# Mutating a minibinder against an Alteromonadales carrier domain

A serine at the start of a helix, set in an Asp-Ser-Leu motif, marks the binding site on this carrier domain-containing protein from Alteromonadales. Every structure and effect described here is computed, and none rests on a binding measurement.

Target sequence: MTELLDEIYSQTRQIIEEKGELCPELNVGSIFLTDLPMDSLDLATLIVNLELHTGLDPFKDGFKHFQSIGELTSLYESMEK

Starting binder: SPMMAARRERVRRLKRYYSFFIDDAERIVEASGGAPADVEMLRSIVKESLRLLRENGADVDELLRQIDSASLEEILAIKDEVKKLL

Modelled complex:
Amino acid sequence: MTELLDEIYSQTRQIIEEKGELCPELNVGSIFLTDLPMDSLDLATLIVNLELHTGLDPFKDGFKHFQSIGELTSLYESMEK
Amino acid sequence: SPMMAARRERVRRLKRYYSFFIDDAERIVEASGGAPADVEMLRSIVKESLRLLRENGADVDELLRQIDSASLEEILAIKDEVKKLL
């Protein structure tokens, strides 16, 4: 559980820093498109990286809305490998 | 090559998420009655989708020129074209 959250933190930080931005402090309440210097391409990239890393696709049956790191983590945690 | 197959799979997955994000942003625009902030979010996502499509060989330069000044009605028409190409 904390390993998945840590992976999401790590991947989010990496994406932000690779585009040359300072990464703010990340927490479960951080809203991707509002609180972080990310656009929709960055968010899509994050999720694709997570799918490839975890082998999980929480959106296989359609889009499930999320805004925050904690919400995304919960979607992945609800999946079985 | 395994590298080329991995890149194609990555692009396919990205296109799916852009399609999801467009649909979600459109629903939000509808729910708010076209609130300016919501329209600008939809415009942004559509524009980023056009950039992805152009990087992958689609002929979308005219749509990219149009999107920056497009009305909501025009944005909705452009996103329909984008979804066909995704």

The binder's first helix lies along a mostly nonpolar stretch of the target that includes Ala44, Ile47 and Val48, and reaches the loop holding Phe59, Phe63 and His65. Its second helix passes the target's Asp39 and the motif serine, Ser40. Each step mutates the reference, meaning the best design so far, and is judged against it.

## Step 1: F20I

Phe20, in the binder's first helix, rests against the target's Phe59 and Phe63. Isoleucine here is predicted to be strongly deleterious, and the reference stands. The variant has no reliable bound arrangement, possibly because a short, β-branched side chain cannot reach the aromatic loop.

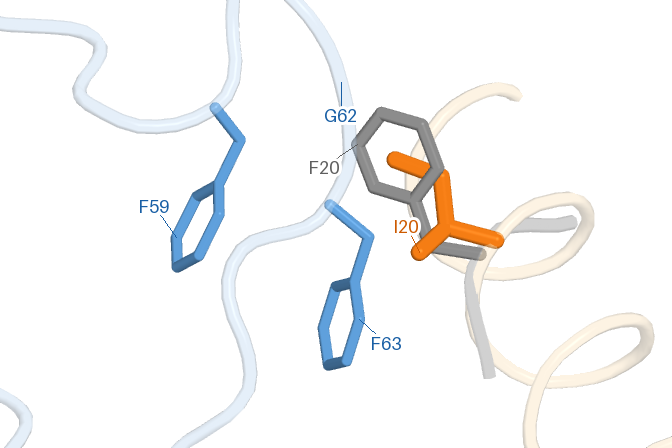
F20I beside target Phe59, Gly62 and Phe63, with the old side chain gray, the new one orange and target residues blue. Each close-up shows one of several predicted models, with close polar atoms joined by dashes; the description keeps to bonds found in a majority of the models.

## Step 2: Q66E

Gln66 sits in the binder's third helix and has no lasting contact with the target. Glutamate is predicted to be neutral and is not kept. It also stays clear of the target. Binder Tyr17 loses its packing against target Ala44, at no evident cost.

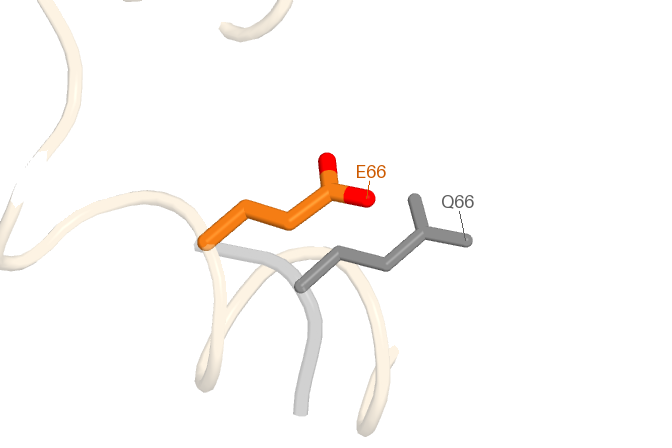
Q66E, with no target residue near enough to draw.

## Step 3: R13V

Arg13, in the first helix, lies against the target's Val48 and forms a salt bridge with its Glu51. With valine, predicted affinity falls steeply, and the mutation is dropped. The complex can no longer be modelled with confidence. Valine has neither the charge nor the length to pair with the glutamate, which probably explains the loss.

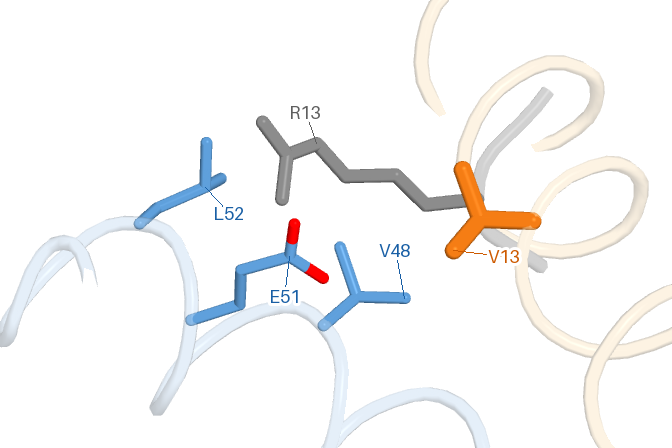
R13V with target Val48, Glu51 and Leu52.

## Step 4: R10K

One turn earlier, binder Arg10 touches target Val48 and hydrogen-bonds to target Asn49. Lysine is predicted to diminish binding, so arginine stays. The Val48 contact survives but the hydrogen bond does not, suggesting that a positive charge alone cannot replace the reach and donor geometry of the guanidinium group.

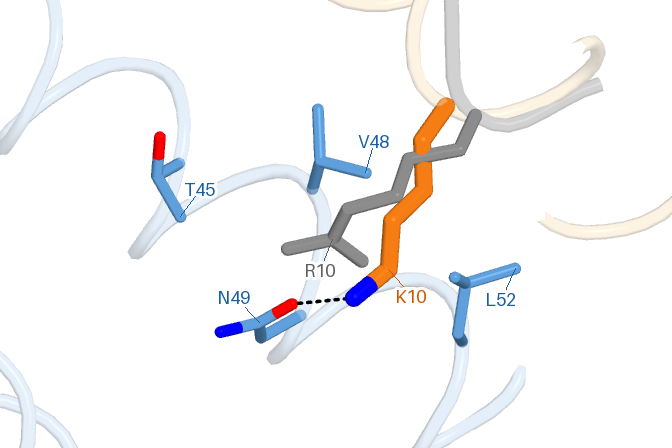
R10K near target Thr45, Val48 and Asn49.

## Step 5: F20V

Valine replaces binder Phe20, the ring that meets the target's Phe59 and Phe63. Predicted affinity falls sharply, leaving the reference unchanged. No dependable binding mode emerges. Like isoleucine, valine is short and branches near the backbone, so it likely leaves these aromatic rings uncovered.

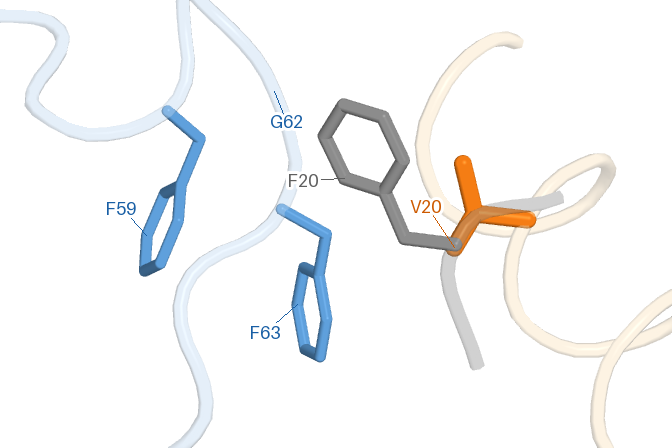
F20V facing target Phe59, Gly62 and Phe63.

## Step 6: R13K and R16K

Two first-helix arginines become lysines. Arg13 contacts target Val48 and pairs with target Glu51, while Arg16 forms salt bridges with the target's Glu51 and Asp57. The combination is predicted to be neutral and is not carried forward.

Binder Lys13 now pairs with both acids, whereas Lys16 only grazes target Asp57 and Phe59. Binder Tyr17 also stops packing against target Glu51. One lysine seems to compensate for the other, keeping the acidic patch paired with a positive charge.

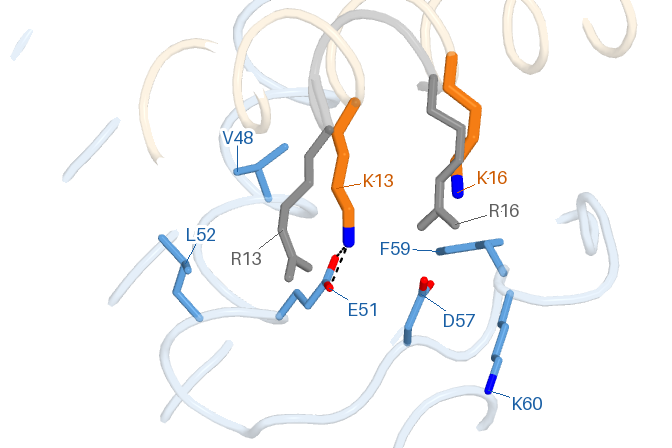
R13K and R16K among target Val48, Glu51, Asp57 and Phe59.

## Step 7: R13F

Binder Arg13, partner of the target's Val48 and Glu51, changes to phenylalanine. This is predicted to diminish binding severely and is discarded. The binder cannot be placed reliably. Taken with valine and lysine, the result suggests that this position needs a positive charge more than nonpolar bulk.

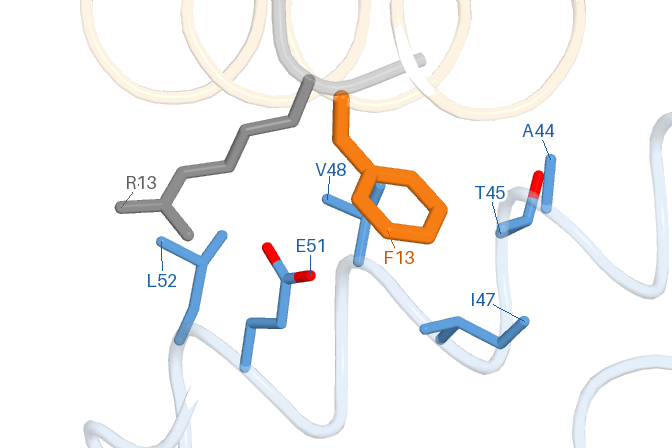
R13F laid onto the earlier design's pose, near target Ile47, Val48 and Glu51.

## Step 8: L52F

Leu52, in the binder's second helix, makes no consistent contact with the target. Phenylalanine is predicted to be beneficial, and this variant becomes the reference. The new ring just brushes the target's Leu41. A larger side chain may extend the nonpolar interface, although so light a contact explains the gain only in part.

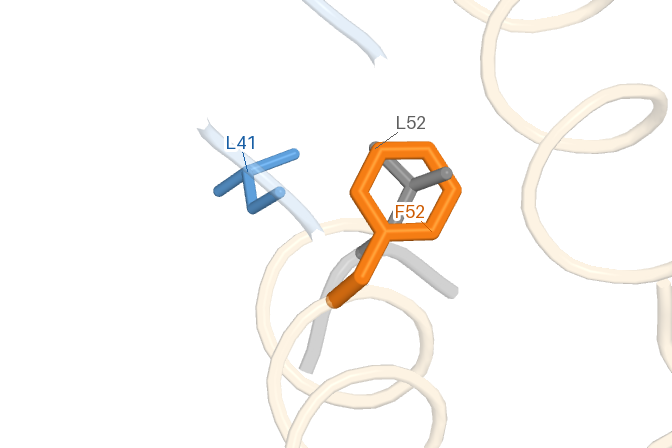
L52F next to target Leu41.

## Step 9: F20Y and M41Y

In the reference, binder Phe20 leans on target Phe63, and Met41 of the second helix on target Leu33. Making both tyrosine is predicted to be deleterious, and neither mutation is kept. Each tyrosine retains its predecessor's partner, so the contacts do not explain the loss, nor can it be assigned to either mutation alone.

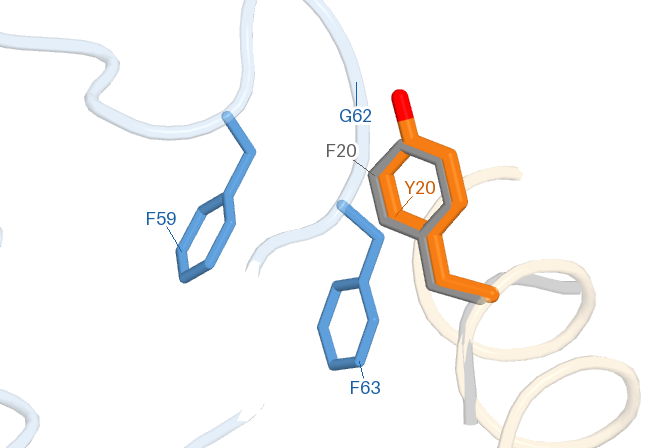
F20Y with target Phe59, Gly62 and Phe63.

## Step 10: F20L

Leucine takes the place of binder Phe20, which touches target Phe63. Predicted affinity falls, and phenylalanine remains. Leucine still reaches Phe63 and costs less than isoleucine or valine did against the earlier reference. Its better fit in a helix may help, but a flat, unsubstituted ring appears to match this loop best.

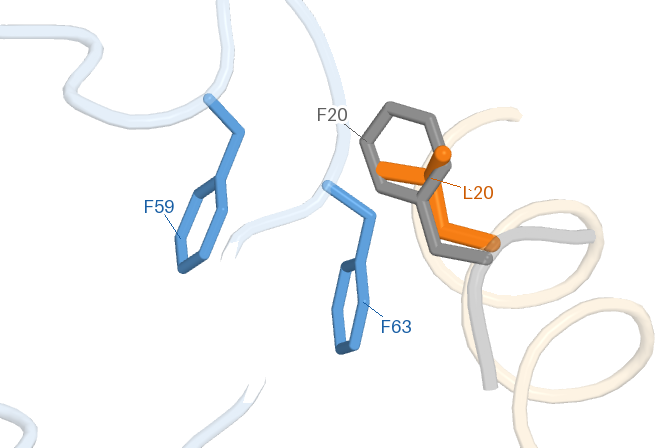
F20L against target Phe59 and Phe63.

## Step 11: F21W

Phe21, in the first helix, nestles among the target's Ser40, Leu43, Ala44, Ile47 and Phe63. Tryptophan is predicted to be highly deleterious and is set aside. No trustworthy complex results, probably because the larger indole does not fit a pocket that phenylalanine already fills.

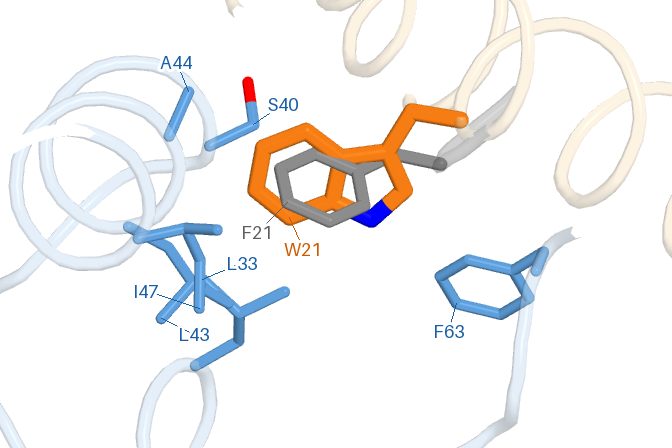
F21W surrounded by target Ser40, Leu43, Ala44, Ile47 and Phe63.

## Step 12: G34A

Gly34 lies in a binder loop, without a stable partner on the target. Alanine leaves predicted affinity essentially unchanged and is not adopted. It finds no partner either. Elsewhere, binder Leu14 and Phe52 settle against target Leu41, a reminder that extra contacts need not improve a design.

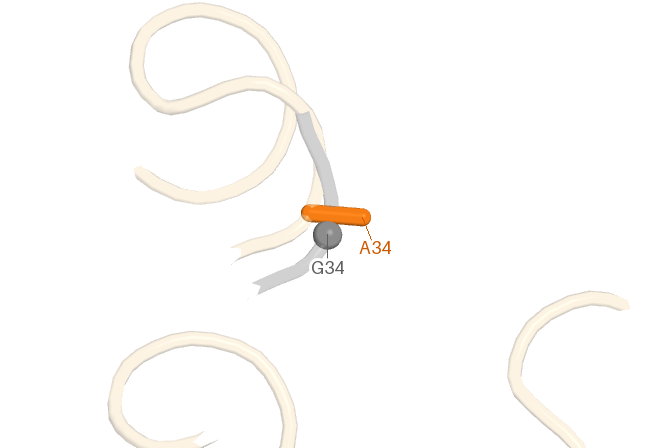
G34A, with no target residue close enough to show.

## Step 13: E9D and E48D

Two binder glutamates shorten to aspartate. Glu9, in the first helix, has no regular target contact, while Glu48, in the second, lies against the like-charged target Asp39. Predicted affinity rises, and both mutations enter the reference.

Binder Asp9 remains out of contact. Binder Asp48 is still close to target Asp39, but now also packs against target Ser40 and hydrogen-bonds to its backbone and side chain. The shorter carboxylate seems well placed for the start of the target helix. This is the likelier source of the gain, though no variant separates the two mutations.

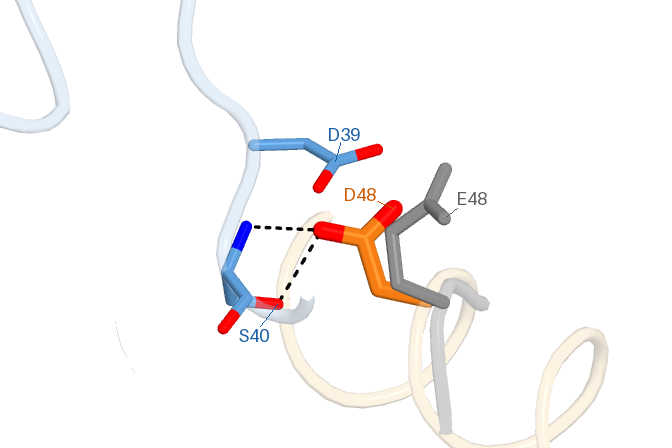
E48D beside target Asp39 and Ser40.

## Step 14: Y17N

Tyr17, in the first helix, covers the target's Ala44, Ile47, Val48 and Phe59 and hydrogen-bonds to its Glu51. Asparagine is predicted to boost binding and is carried forward.

Binder Asn17 stays against target Ala44 and Ile47 and forms a hydrogen bond to the Ala44 backbone. Binder Leu14 gains contact with target Thr45, while binder Arg16 loses a hydrogen bond to the backbone of target Phe59. A compact residue anchored to the main chain may let the helices fit more closely, outweighing the lost ring.

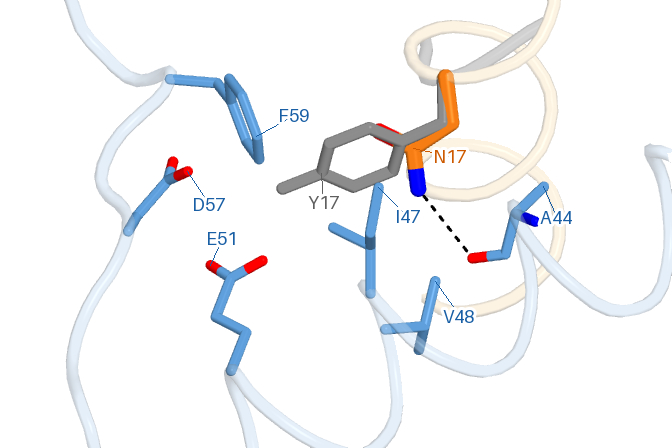
Y17N with target Ala44, Ile47, Val48, Glu51 and Phe59.

## Step 15: F21R and D48H

Binder Phe21, enclosed by target Leu43, Ala44, Ile47 and Phe63, becomes arginine. Binder Asp48, next to target Asp39 and hydrogen-bonded to target Ser40, becomes histidine. Together they are predicted to diminish binding greatly, and the reference holds. The binder's placement becomes uncertain. Burying a charge and disrupting the serine's hydrogen bonds are both plausible causes, and their shares cannot be told apart.

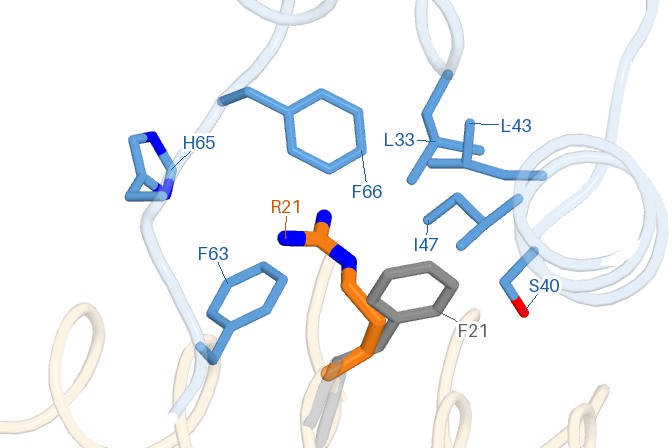
F21R laid onto the earlier design's pose, among target Leu43, Ile47, Phe63 and Phe66.

## Step 16: S44K

Ser44, in the binder's second helix, has no persistent target contact. Lysine here is predicted to be deleterious and is not retained. It skims the target's Met38, Asp39 and Ser40 without forming a salt bridge. The long chain may crowd this edge, but the contacts give no clear cause.

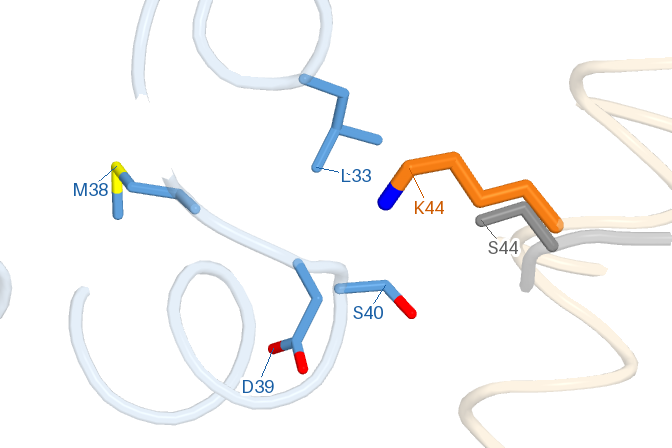
S44K near target Leu33, Met38, Asp39 and Ser40.

## Step 17: D24L

Asp24, in the first helix, touches the target's Phe63 and His65 and hydrogen-bonds to the histidine. Predicted affinity falls a long way with leucine, so aspartate stays. The variant yields no convincing bound structure. A leucine side chain cannot hydrogen-bond, which suggests that the polar link helps secure this end of the interface.

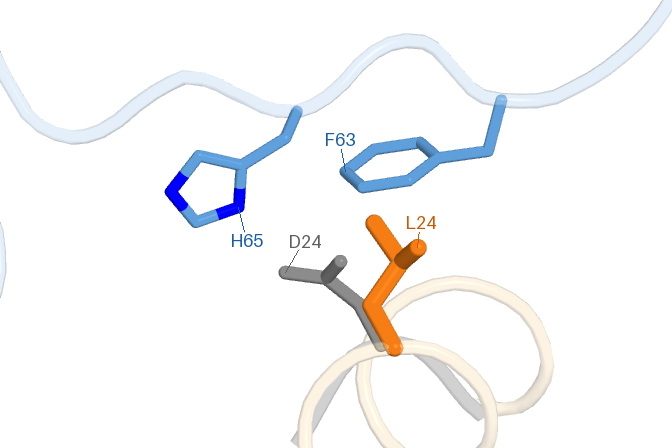
D24L laid onto the earlier design's pose, beside target Phe63 and His65.

## Step 18: R10T

Binder Arg10, hydrogen-bonded to target Asn49, changes to threonine. The mutation is predicted to diminish binding and is left out. Threonine makes only glancing contact with target Val48. As with lysine, the bond to Asn49 disappears, again pointing to the value of arginine's reach.

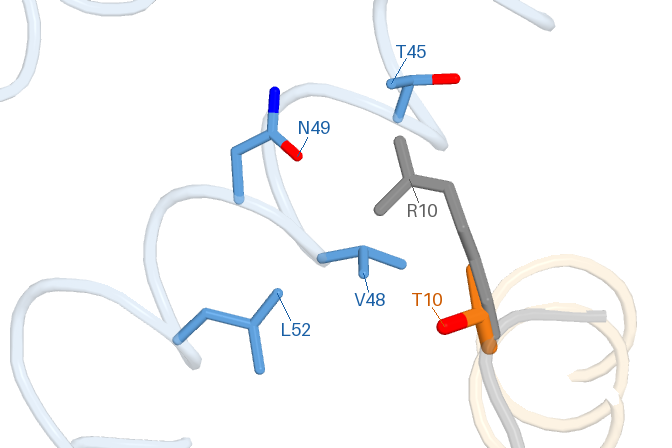
R10T with target Thr45, Val48 and Asn49.

## Step 19: Y18L

Tyr18, in the first helix, lies against the target's Ser40 and Leu41, hydrogen-bonding to the serine and to the leucine's backbone. Its replacement by leucine is predicted to boost binding substantially, and the variant becomes the reference.

Binder Leu18 gives up those hydrogen bonds and fits against target Leu41 and Ala44. In the second helix, Ile45 gains contact with the target's Leu33 and Ser40, and Phe52 now rests on its Leu41. Removing the bulky phenol probably lets both helices close around this nonpolar ridge.

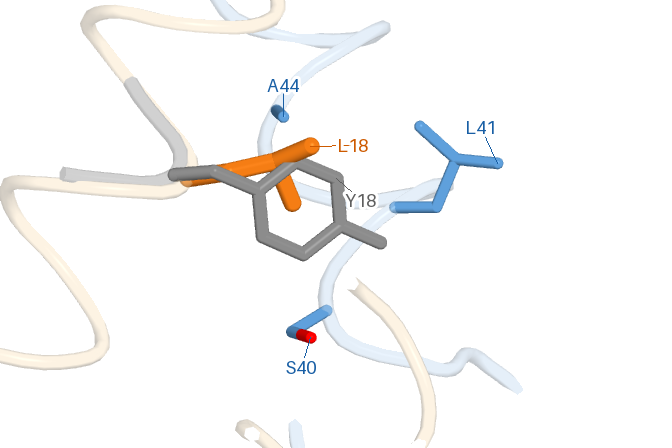
Y18L beside target Ser40, Leu41 and Ala44.

## The final design

The best design overall carries E9D, Y17N, Y18L, E48D and L52F. It is predicted to bind far better than the starting binder, and its interface is modelled with confidence.

Final binder: SPMMAARRDRVRRLKRNLSFFIDDAERIVEASGGAPADVEMLRSIVKDSLRFLRENGADVDELLRQIDSASLEEILAIKDEVKKLL

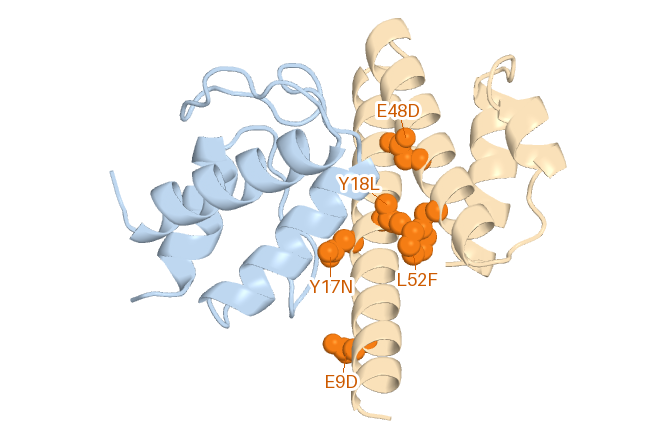
The final complex, with the target pale blue, the binder pale orange and side chains that differ from the start as orange spheres.

## What this target wants from a binder

The predictions favor a nonpolar center with closely matched side chains. Binder Phe21 fills the pocket formed by the target's Leu43, Ala44, Ile47, Phe63 and Phe66, and binder Phe20 covers its Gly62 and Phe63. Near target Leu41 and Ala44, residues smaller than tyrosine do better: asparagine at binder position 17 to bond with the backbone, and leucine at 18 for packing. Phenylalanine at binder position 52 meets Leu41 from the second helix.

Around that center, the predictions favor specific polar pairs: binder Arg10 with target Asn49, binder Asp24 with target His65, and probably binder Asp48 with target Ser40. Long, positive side chains at binder positions 13 and 16 suit the target's Glu51 and Asp57, with paired lysines about as good as arginines.

In the binder, the predictions argue against aliphatic residues at 20, especially β-branched ones, as well as tryptophan at 21, nonpolar residues at 13 or 24, shorter side chains at 10 and lysine at 44. F20Y with M41Y and F21R with D48H are also disfavored, though they are judged only as pairs.